The target is a DUF4440 domain-containing protein.

Target sequence: MPRPLNEQQAIHALYSRMHRAMVASDTRTLASMLTDDFCLVHMTGYDQPRSEWLAHIESGQMRYHNSVEEDVVVKVDGNKATLRGRNRVNADIWGARGIWPLQLDIDLTLHDGQWLMSGARASTY

Starting nanobody, numbered sequentially along the chain: QVQLVETGGGLVQPGGSLRLSCTASGFTFSKRWMTWYRQAPGKQRELVAVISNDGDFTNYTDSVRGRFTISRDNTKNMVYLQMNSLKPEDTAVYYCNVFMTNSWGQGTQVTVSS

A model of the two together, with the target as the first chain:
């Protein structure tokens, strides 16, 4: 049976799955990838708590229509990792519709053999 | 708490101009993105324009692009909407809003009619 190739590939796969869950509005899957204290820092300067981000996806105030991955860089250091992901995301954010060139800088920590996202910062590229 | 007061609405003929103002207080204005929304009778509230905290990024709904200009003055805690080439379909109550929040003012009525 094939084994996972390395931690970088596992973390990249997690990032890809996160985007698919965002597009599907699958907040249960999203929640399973996040630490309890996860916070999303928007490019607007707003620090959005985990529960609020998930609630806004459920309500449709943050609707992701599709996402195309362009670049991902992963760095692993023991039980911690960082990921810089760049996707073209077609989204409606509180009525601001468009294709967002979204960069996410994600911090990850290893919890009981599972990588979880502990925080993310959004910007454009 | 957040307070937003819109002014500058009125009755104007098609092709005319109006400038809306929004006075903001109760939060750190210079750190927040600001928006104008509008709501016509019987319709849902829709985004008109958005401006970043420093003013370097703006965007508009397609129906107003090229006619409306959003701007801000962080020294006065003010947001503006310059509305040119007004059309009957621009008739609505216009609301100032702190982007990605449910912080609303009472709005200002704009009526475009001959």
């Amino acid at each position: 049976m094939p084994r996972p190739l390395n931690e970088q590939q596992a973390i990249h796969a997690l990032y890809s799955r996160m985007h698919r869950a965002m597009v599907a509005s699958d907040t249960r899957t999203l929640a399973s990838m996040l630490t309890d204290d996860f916070c999303l820092v928007h490019m607007t300067g707003y620090d959005q708590p985990r529960s609020e981000w998930l609630a806004h996806i459920e309500s449709g105030q943050m609707r992701y229509h599709n996402s195309v991955e362009e670049d991902v860089v992963v760095k692993v250091d023991g039980n911690k990792a960082t990921l810089r992901g760049r996707n073209r995301v077609n989204a409606d954010i509180w009525g601001a519709r468009g294709i967002w060139p979204l960069q996410l800088d994600i911090d990850l920590t290893l919890h009981d053999g599972q990588w979880l996202m502990s925080g993310a910062r959004a910007s454009t590229y | 708490q957040v307070q937003l007061v819109e002014t500058g609405g009125g009755l104007v003929q098609p092709g005319g101009s109006l400038r809306l103002s929004c006075t903001a207080s109760g939060f750190t204005f210079s750190k927040r993105w600001m928006t104008w929304y509008r709501q016509a009778p019987g319709k849902q509230r829709e985004l008109v324009a958005v401006i970043s905290n420093d003013g370097d990024f703006t965007n508009y709904t397609d129906s107003v692009r090229g006619r409306f200009t959003i701007s801000r003055d962080n020294t006065k805690n003010m947001v503006y909407l310059q509305m040119n080439s007004l059309k009957p379909e621009d008739t609505a109550v216009y609301y100032c809003n702190v982007f990605m929040t449910n912080s609303w003012g009472q709005g200002t009525q704009v009526t475009v009619s001959s």

All structures and outcomes here come from computational prediction, and none has been measured in an experiment.

## Mutant 1: Met100Asn

With Met100Asn on the binder, predicted affinity decreases relative to the starting design. This CDR3 methionine nestles among the target's His42, Thr44, Met62, Ile93 and Trp94, whereas the mutant cannot be placed with confidence. A short, polar asparagine probably fills this largely hydrophobic site poorly.

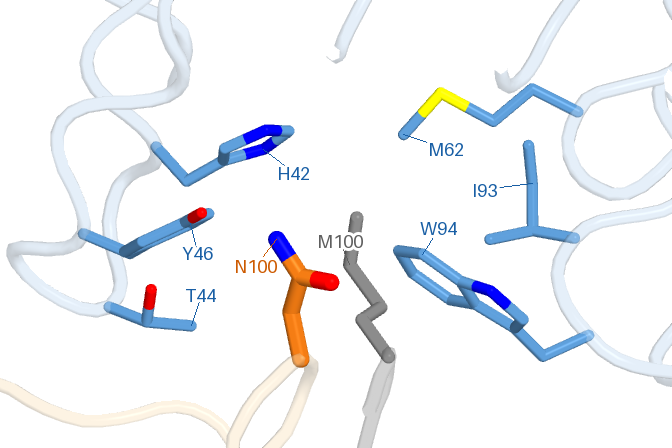
Met100Asn, with the old side chain gray, the new one orange, and target residues His42, Thr44, Tyr46, Met62, Ile93 and Trp94 blue. The close-ups each come from a single predicted structure, whose polar contacts are dashed; the text counts only contacts that most of the models share.

## Mutant 2: Phe99Asp

Phe99Asp pushes predicted binding downward. In the starting design, this CDR3 ring lies against the target's Thr44, Ile93 and Ala96. Aspartate yields no reliable pose, plausibly because it removes the ring and brings a charge to a mostly nonpolar surface.

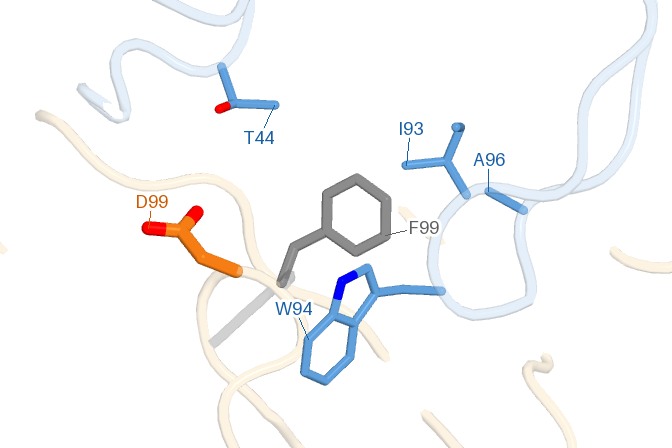
Phe99Asp laid onto the earlier pose, beside target Thr44, Ile93, Trp94 and Ala96.

## Mutant 3: Trp33Thr

Introduced into CDR1, Trp33Thr is a setback for predicted binding. The tryptophan covers Met43 and Thr44 in a target loop. Threonine presumably cannot span the same surface, although the mutant's placement is too uncertain to show this.

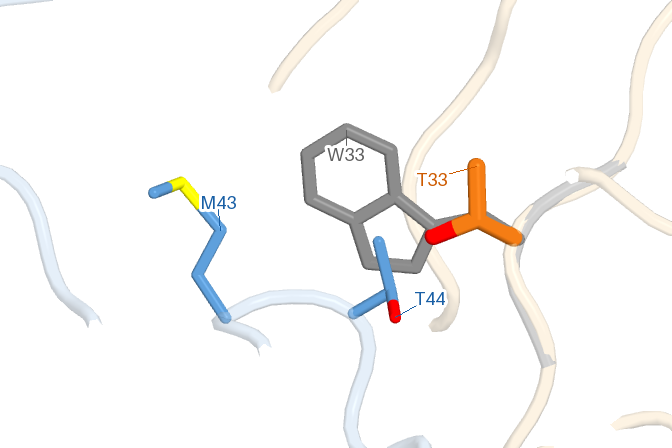
Trp33Thr laid onto the earlier pose, beside target Met43 and Thr44.

## Mutant 4: Arg32Ser

The Arg32Ser mutant has lower predicted affinity than the starting design. This CDR1 arginine only grazes the target's Tyr46, yet serine leaves the binder without a dependable pose. So light a contact does not explain the loss.

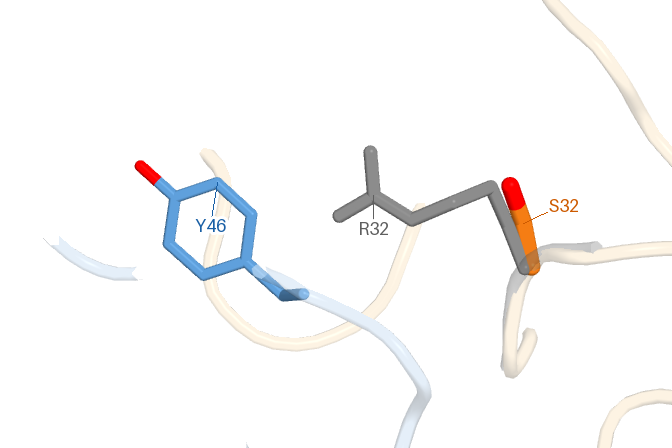
Arg32Ser laid onto the earlier pose, beside target Tyr46.

## Mutant 5: Arg32Lys

Arg32Lys moves computed binding downward. Arginine's faint contact with the target's Tyr46 again gives way to an uncertain complex. Since lysine is also positive, charge alone seems insufficient here.

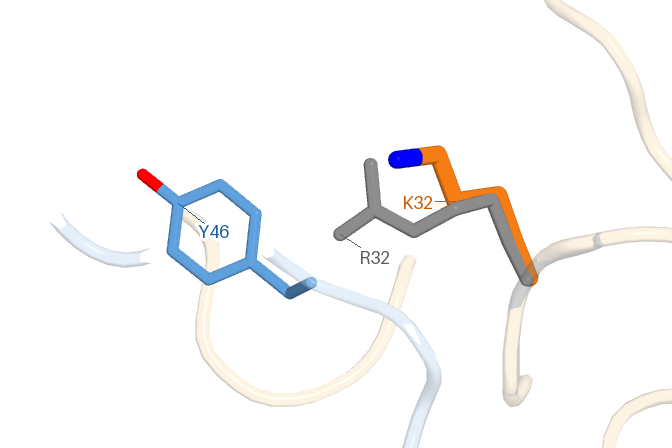
Arg32Lys laid onto the earlier pose, beside target Tyr46.

## Mutant 6: Trp33Asn

In this binder, Trp33Asn is a step back for predicted binding. No trustworthy pose emerges, and asparagine, like threonine, probably cannot replace the ring's packing against the target's Met43 and Thr44. The starting design remains the best so far.

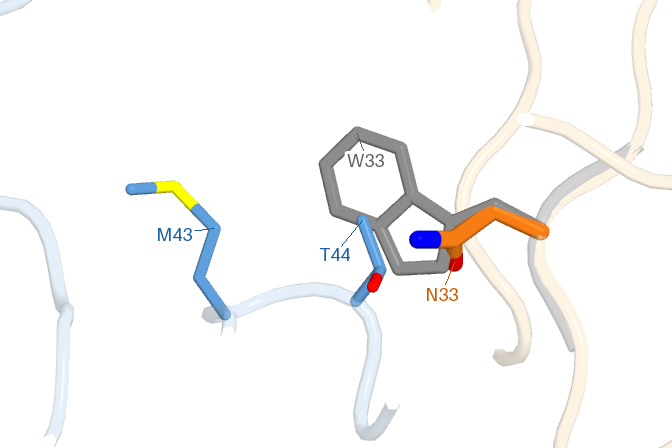
Trp33Asn laid onto the earlier pose, beside target Met43 and Thr44.

## Mutant 7: Asn102Tyr

With Asn102Tyr in CDR3, predicted affinity increases. Asparagine merely brushes the target's Trp94, while tyrosine packs against it and hydrogen-bonds to the target's Gln61. A ring with a polar tip appears to suit both partners. The binder's Trp33 also gains a backbone-to-backbone hydrogen bond with target Thr44. The mutation is carried forward.

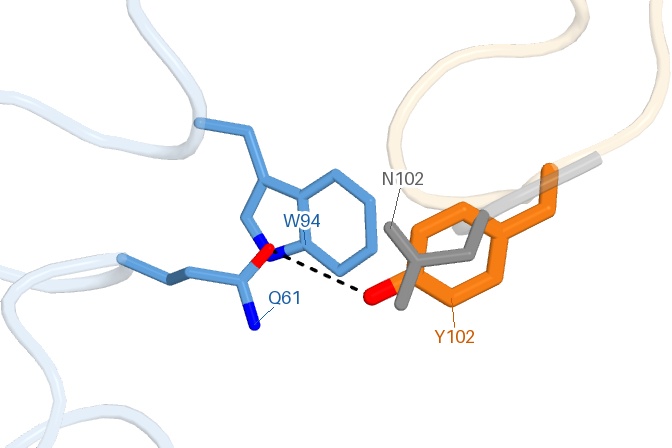
Asn102Tyr beside target Gln61 and Trp94.

## Mutant 8: Phe57Arg and Met100Ile

Together, Phe57Arg and Met100Ile push predicted binding far below that of the best design so far. Phe57 in CDR2 rests on the target's Trp100, and the binder's Met100 fills its site, which now includes target Tyr46. The mutant has no reliable placement. Either the new charge or isoleucine's branched shape could be responsible, and neither mutation is kept.

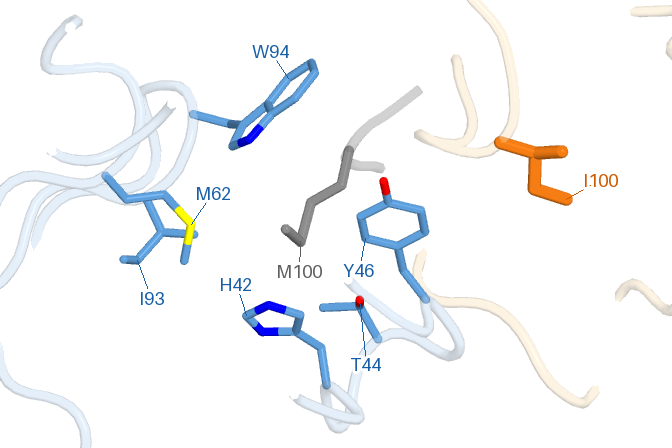
Met100Ile laid onto the earlier pose, among target His42, Thr44, Tyr46, Met62, Ile93 and Trp94.

## Mutant 9: Asn59Trp

Introduced into CDR2, Asn59Trp is an improvement for predicted binding. Asparagine scarcely reaches the target's Arg97 and Gly98. Tryptophan lies across target Gly95 and Ala96 and hydrogen-bonds to the Arg97 backbone. Such small residues leave the main chain accessible, which probably suits a broad ring.

Elsewhere, binder Tyr37 loses its hydrogen bond to the target's Trp94 backbone, and binder Phe99 loses its packing with Ala96. Even so, Trp59 joins Tyr102 in the best design so far.

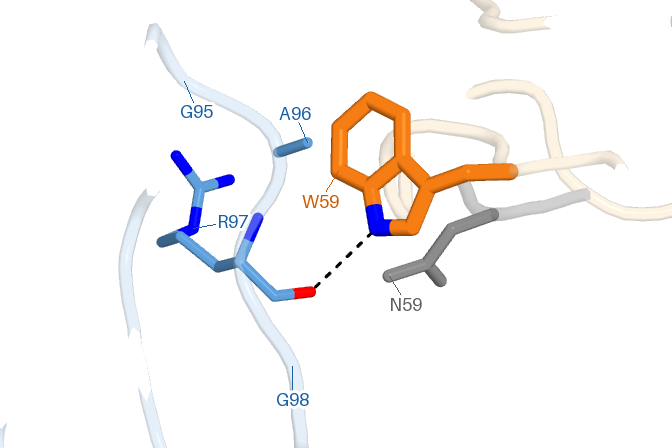
Asn59Trp beside target Gly95, Ala96, Arg97 and Gly98.

## Mutant 10: Val50Leu

With Val50Leu in CDR2, predicted affinity roughly matches that of the best design so far. Valine skims the target's Ala96, and leucine skims both Ala96 and Trp100, suggesting a peripheral position. Binder Tyr37 regains its hydrogen bond to target Trp94 without evident benefit. Valine stays.

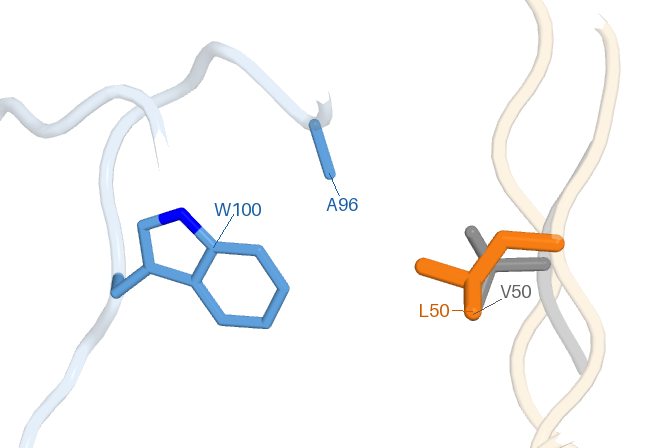
Val50Leu beside target Ala96 and Trp100.

## Mutant 11: Thr101Ile

Thr101Ile drives predicted binding sharply downward. Both side chains at this CDR3 position make only glancing contact with the target's Trp94. However, binder Arg32 loses a hydrogen bond to the target's Gly45 backbone, and binder Met100 loses its packing against target Tyr46. The effect may therefore be indirect, through loop shape.

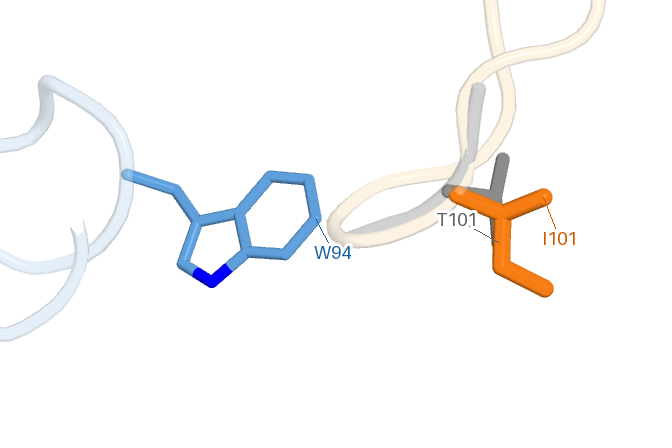
Thr101Ile beside target Trp94.

## Mutant 12: Trp33Phe

In the best design so far, Trp33Phe is a setback for modelled binding. Tryptophan now contacts the target's Met43, Thr44 and Trp100, with hydrogen bonds to the backbones of the first two. Phenylalanine, smaller and lacking a ring NH, keeps only the packing with Met43 and Thr44. Binder Arg32 also loses its bond to target Gly45, so a weakened hydrogen-bond network is a likely cause.

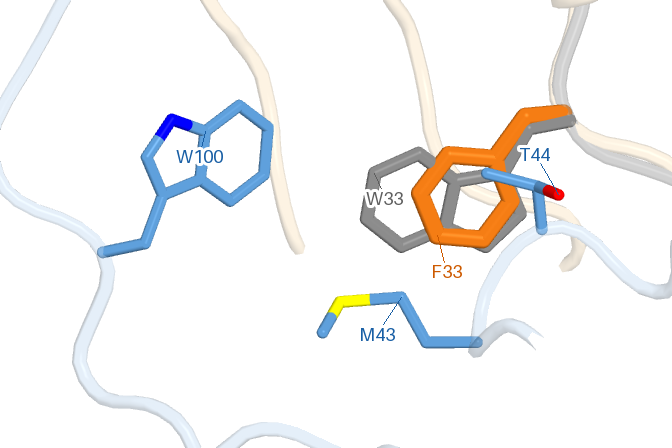
Trp33Phe beside target Met43, Thr44 and Trp100.

## Mutant 13: Arg32Asn

With Arg32Asn, predicted affinity falls below that of the best design so far. Here arginine hydrogen-bonds to the target's backbone at Thr44 and Gly45 and lies against Gly45 and Tyr46. Asparagine, apparently too short, hardly reaches Thr44 and Gly45. Binder Trp33 also loses its backbone bond to Thr44, and binder Met100 its packing with Tyr46.

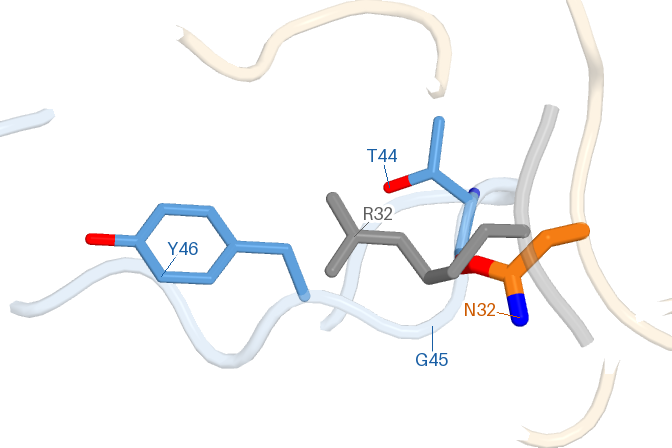
Arg32Asn beside target Thr44, Gly45 and Tyr46.

## Mutant 14: Trp59Asp

Trp59Asp sends predicted binding steeply downward, and the complex cannot be modelled confidently. Aspartate has neither a ring to cover the target's Gly95 and Ala96 nor a side-chain donor for the Arg97 backbone, which plausibly accounts for the drop.

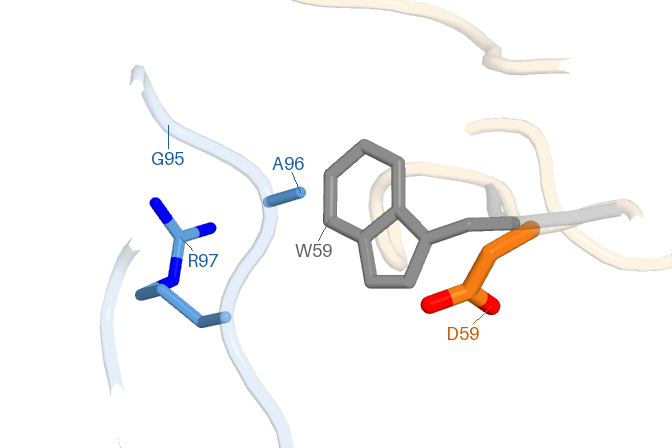
Trp59Asp laid onto the earlier pose, beside target Gly95, Ala96 and Arg97.

## Mutant 15: Tyr102Phe

Introduced into this binder, Tyr102Phe weakens predicted binding. The ring still meets the target's Trp94, but the hydrogen bond to target Gln61 disappears with the hydroxyl. Packing is also lost between binder Trp59 and target Gly95, and between binder Met100 and target Tyr46. The hydroxyl seems useful in this setting.

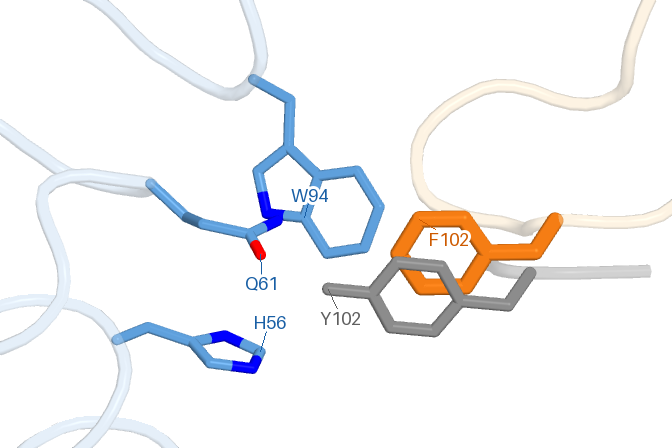
Tyr102Phe beside target His56, Gln61 and Trp94.

## Mutant 16: Val50Thr and Phe57Leu

With Val50Thr and Phe57Leu in CDR2, predicted affinity decreases greatly. Val50 only brushes the target's Ala96, while Phe57 leans on target Trp100, and the mutant's pose is unresolved. Both mutants lacking Phe57 fare badly, hinting that its ring matters, but neither isolates it.

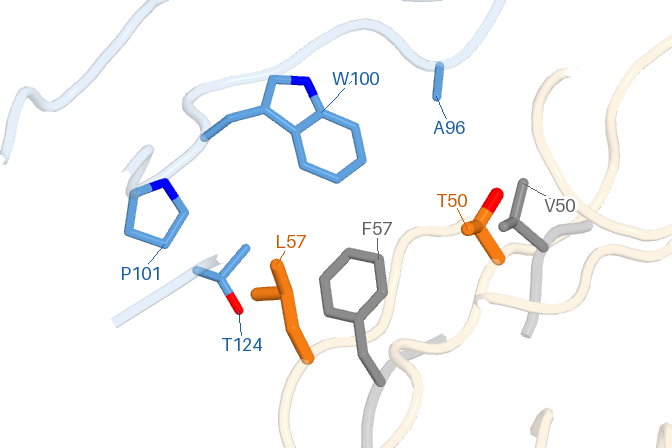
Phe57Leu and Val50Thr beside target Ala96, Trp100, Pro101 and Thr124.

## Mutant 17: Tyr102Arg

Tyr102Arg pushes computed binding downward. Arginine preserves the hydrogen bond to the target's Gln61 but gives up the packing against Trp94, suggesting that the bond alone is insufficient. The best design so far still carries just Trp59 and Tyr102 as changes.

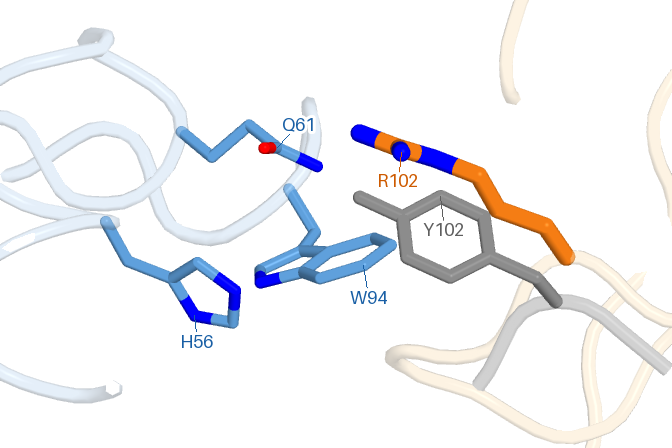
Tyr102Arg beside target His56, Gln61 and Trp94.

## Mutant 18: Trp33Gly and Tyr102Met

Introduced together, Trp33Gly and Tyr102Met are a large improvement for predicted binding, and both are carried forward. Glycine surrenders tryptophan's packing and hydrogen bonds, retaining only a light touch on the target's Thr44. Methionine keeps the packing with target Trp94 but loses the Gln61 bond. Binder Arg32 also loses its hydrogen bonds to target Thr44 and Gly45 and its packing with Gly45.

The gains appear in the binder's CDR2. Ser52 now packs against target Thr44, while Asn53 forms a backbone-to-backbone hydrogen bond with Thr44 and rests on Gly45. Removing the bulky ring may let this target loop settle against CDR2, but neither mutation is tested alone, so the credit belongs to the pair.

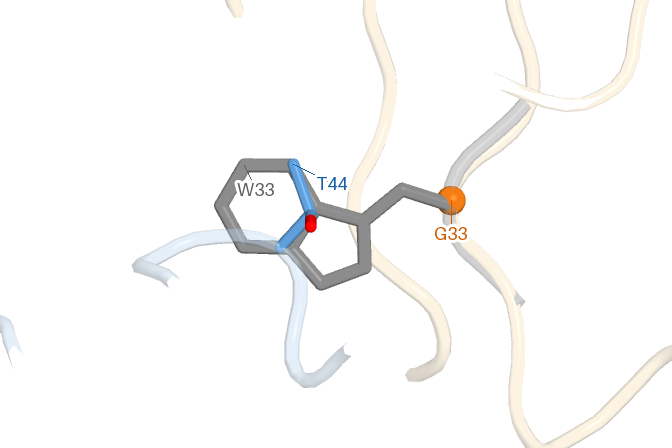
Trp33Gly beside target Thr44, with the old binder laid onto the new pose.

## Mutant 19: Gly33Met

With Gly33Met, predicted affinity drops far below that of the best design so far. Where glycine just grazes the target's Thr44, methionine packs against target Met43 and Trp100, and binder Met100 gains contact with target Ile93. However, the new contacts of binder Ser52 and Asn53 vanish. Bulk at position 33 probably obstructs that arrangement, so glycine stays.

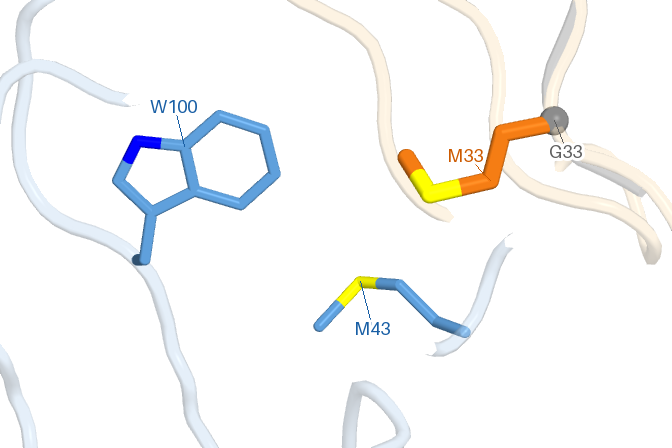
Gly33Met beside target Met43 and Trp100, with the old binder laid onto the new pose.

## The resulting design

The best design overall is mutant 18, which differs from the start by Trp33Gly, Asn59Trp and Asn102Met and is predicted to bind far better.

Final sequence: QVQLVETGGGLVQPGGSLRLSCTASGFTFSKRGMTWYRQAPGKQRELVAVISNDGDFTWYTDSVRGRFTISRDNTKNMVYLQMNSLKPEDTAVYYCNVFMTMSWGQGTQVTVSS

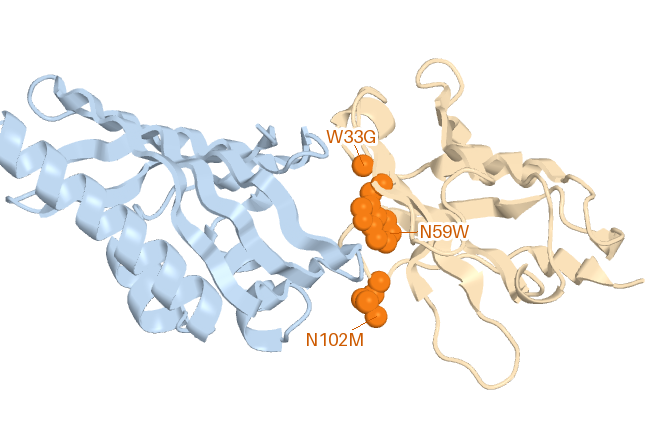
The final complex, with the target pale blue, the binder pale orange and side chains that differ from the start as orange spheres.

The predictions favor a binder that combines hydrophobic packing with hydrogen bonds to the target's backbone. In CDR3, aromatic Phe99 covers target Thr44, Ile93 and Trp94, and flexible, nonpolar Met100 fits among target His42, Tyr46, Met62 and Trp94. Position 102 does best with a side chain that packs against Trp94: tyrosine alongside Trp33, or methionine alongside Gly33.

In CDR2, the predictions favor a large ring with a hydrogen-bond donor at 59, where tryptophan meets target Ala96, Trp100 and the Arg97 backbone. Framework Leu47 and Tyr37 add packing and a hydrogen bond along the target's Trp94 to Ala96. With glycine at 33, the binder's Ser52, Asn53 and aromatic Phe57 hold the target loop from Met43 to Gly45, while the long Arg32 side chain reaches target Tyr46.

The changes to avoid in the binder, according to these predictions, are aspartate at 59 or 99, asparagine at 100, isoleucine at 101, serine, lysine or asparagine at 32, and possibly loss of the Phe57 ring. At 33, intermediate sizes are disfavored: tryptophan outperforms threonine, asparagine and phenylalanine, but the best predicted interface, with Met102 present, has no side chain there at all.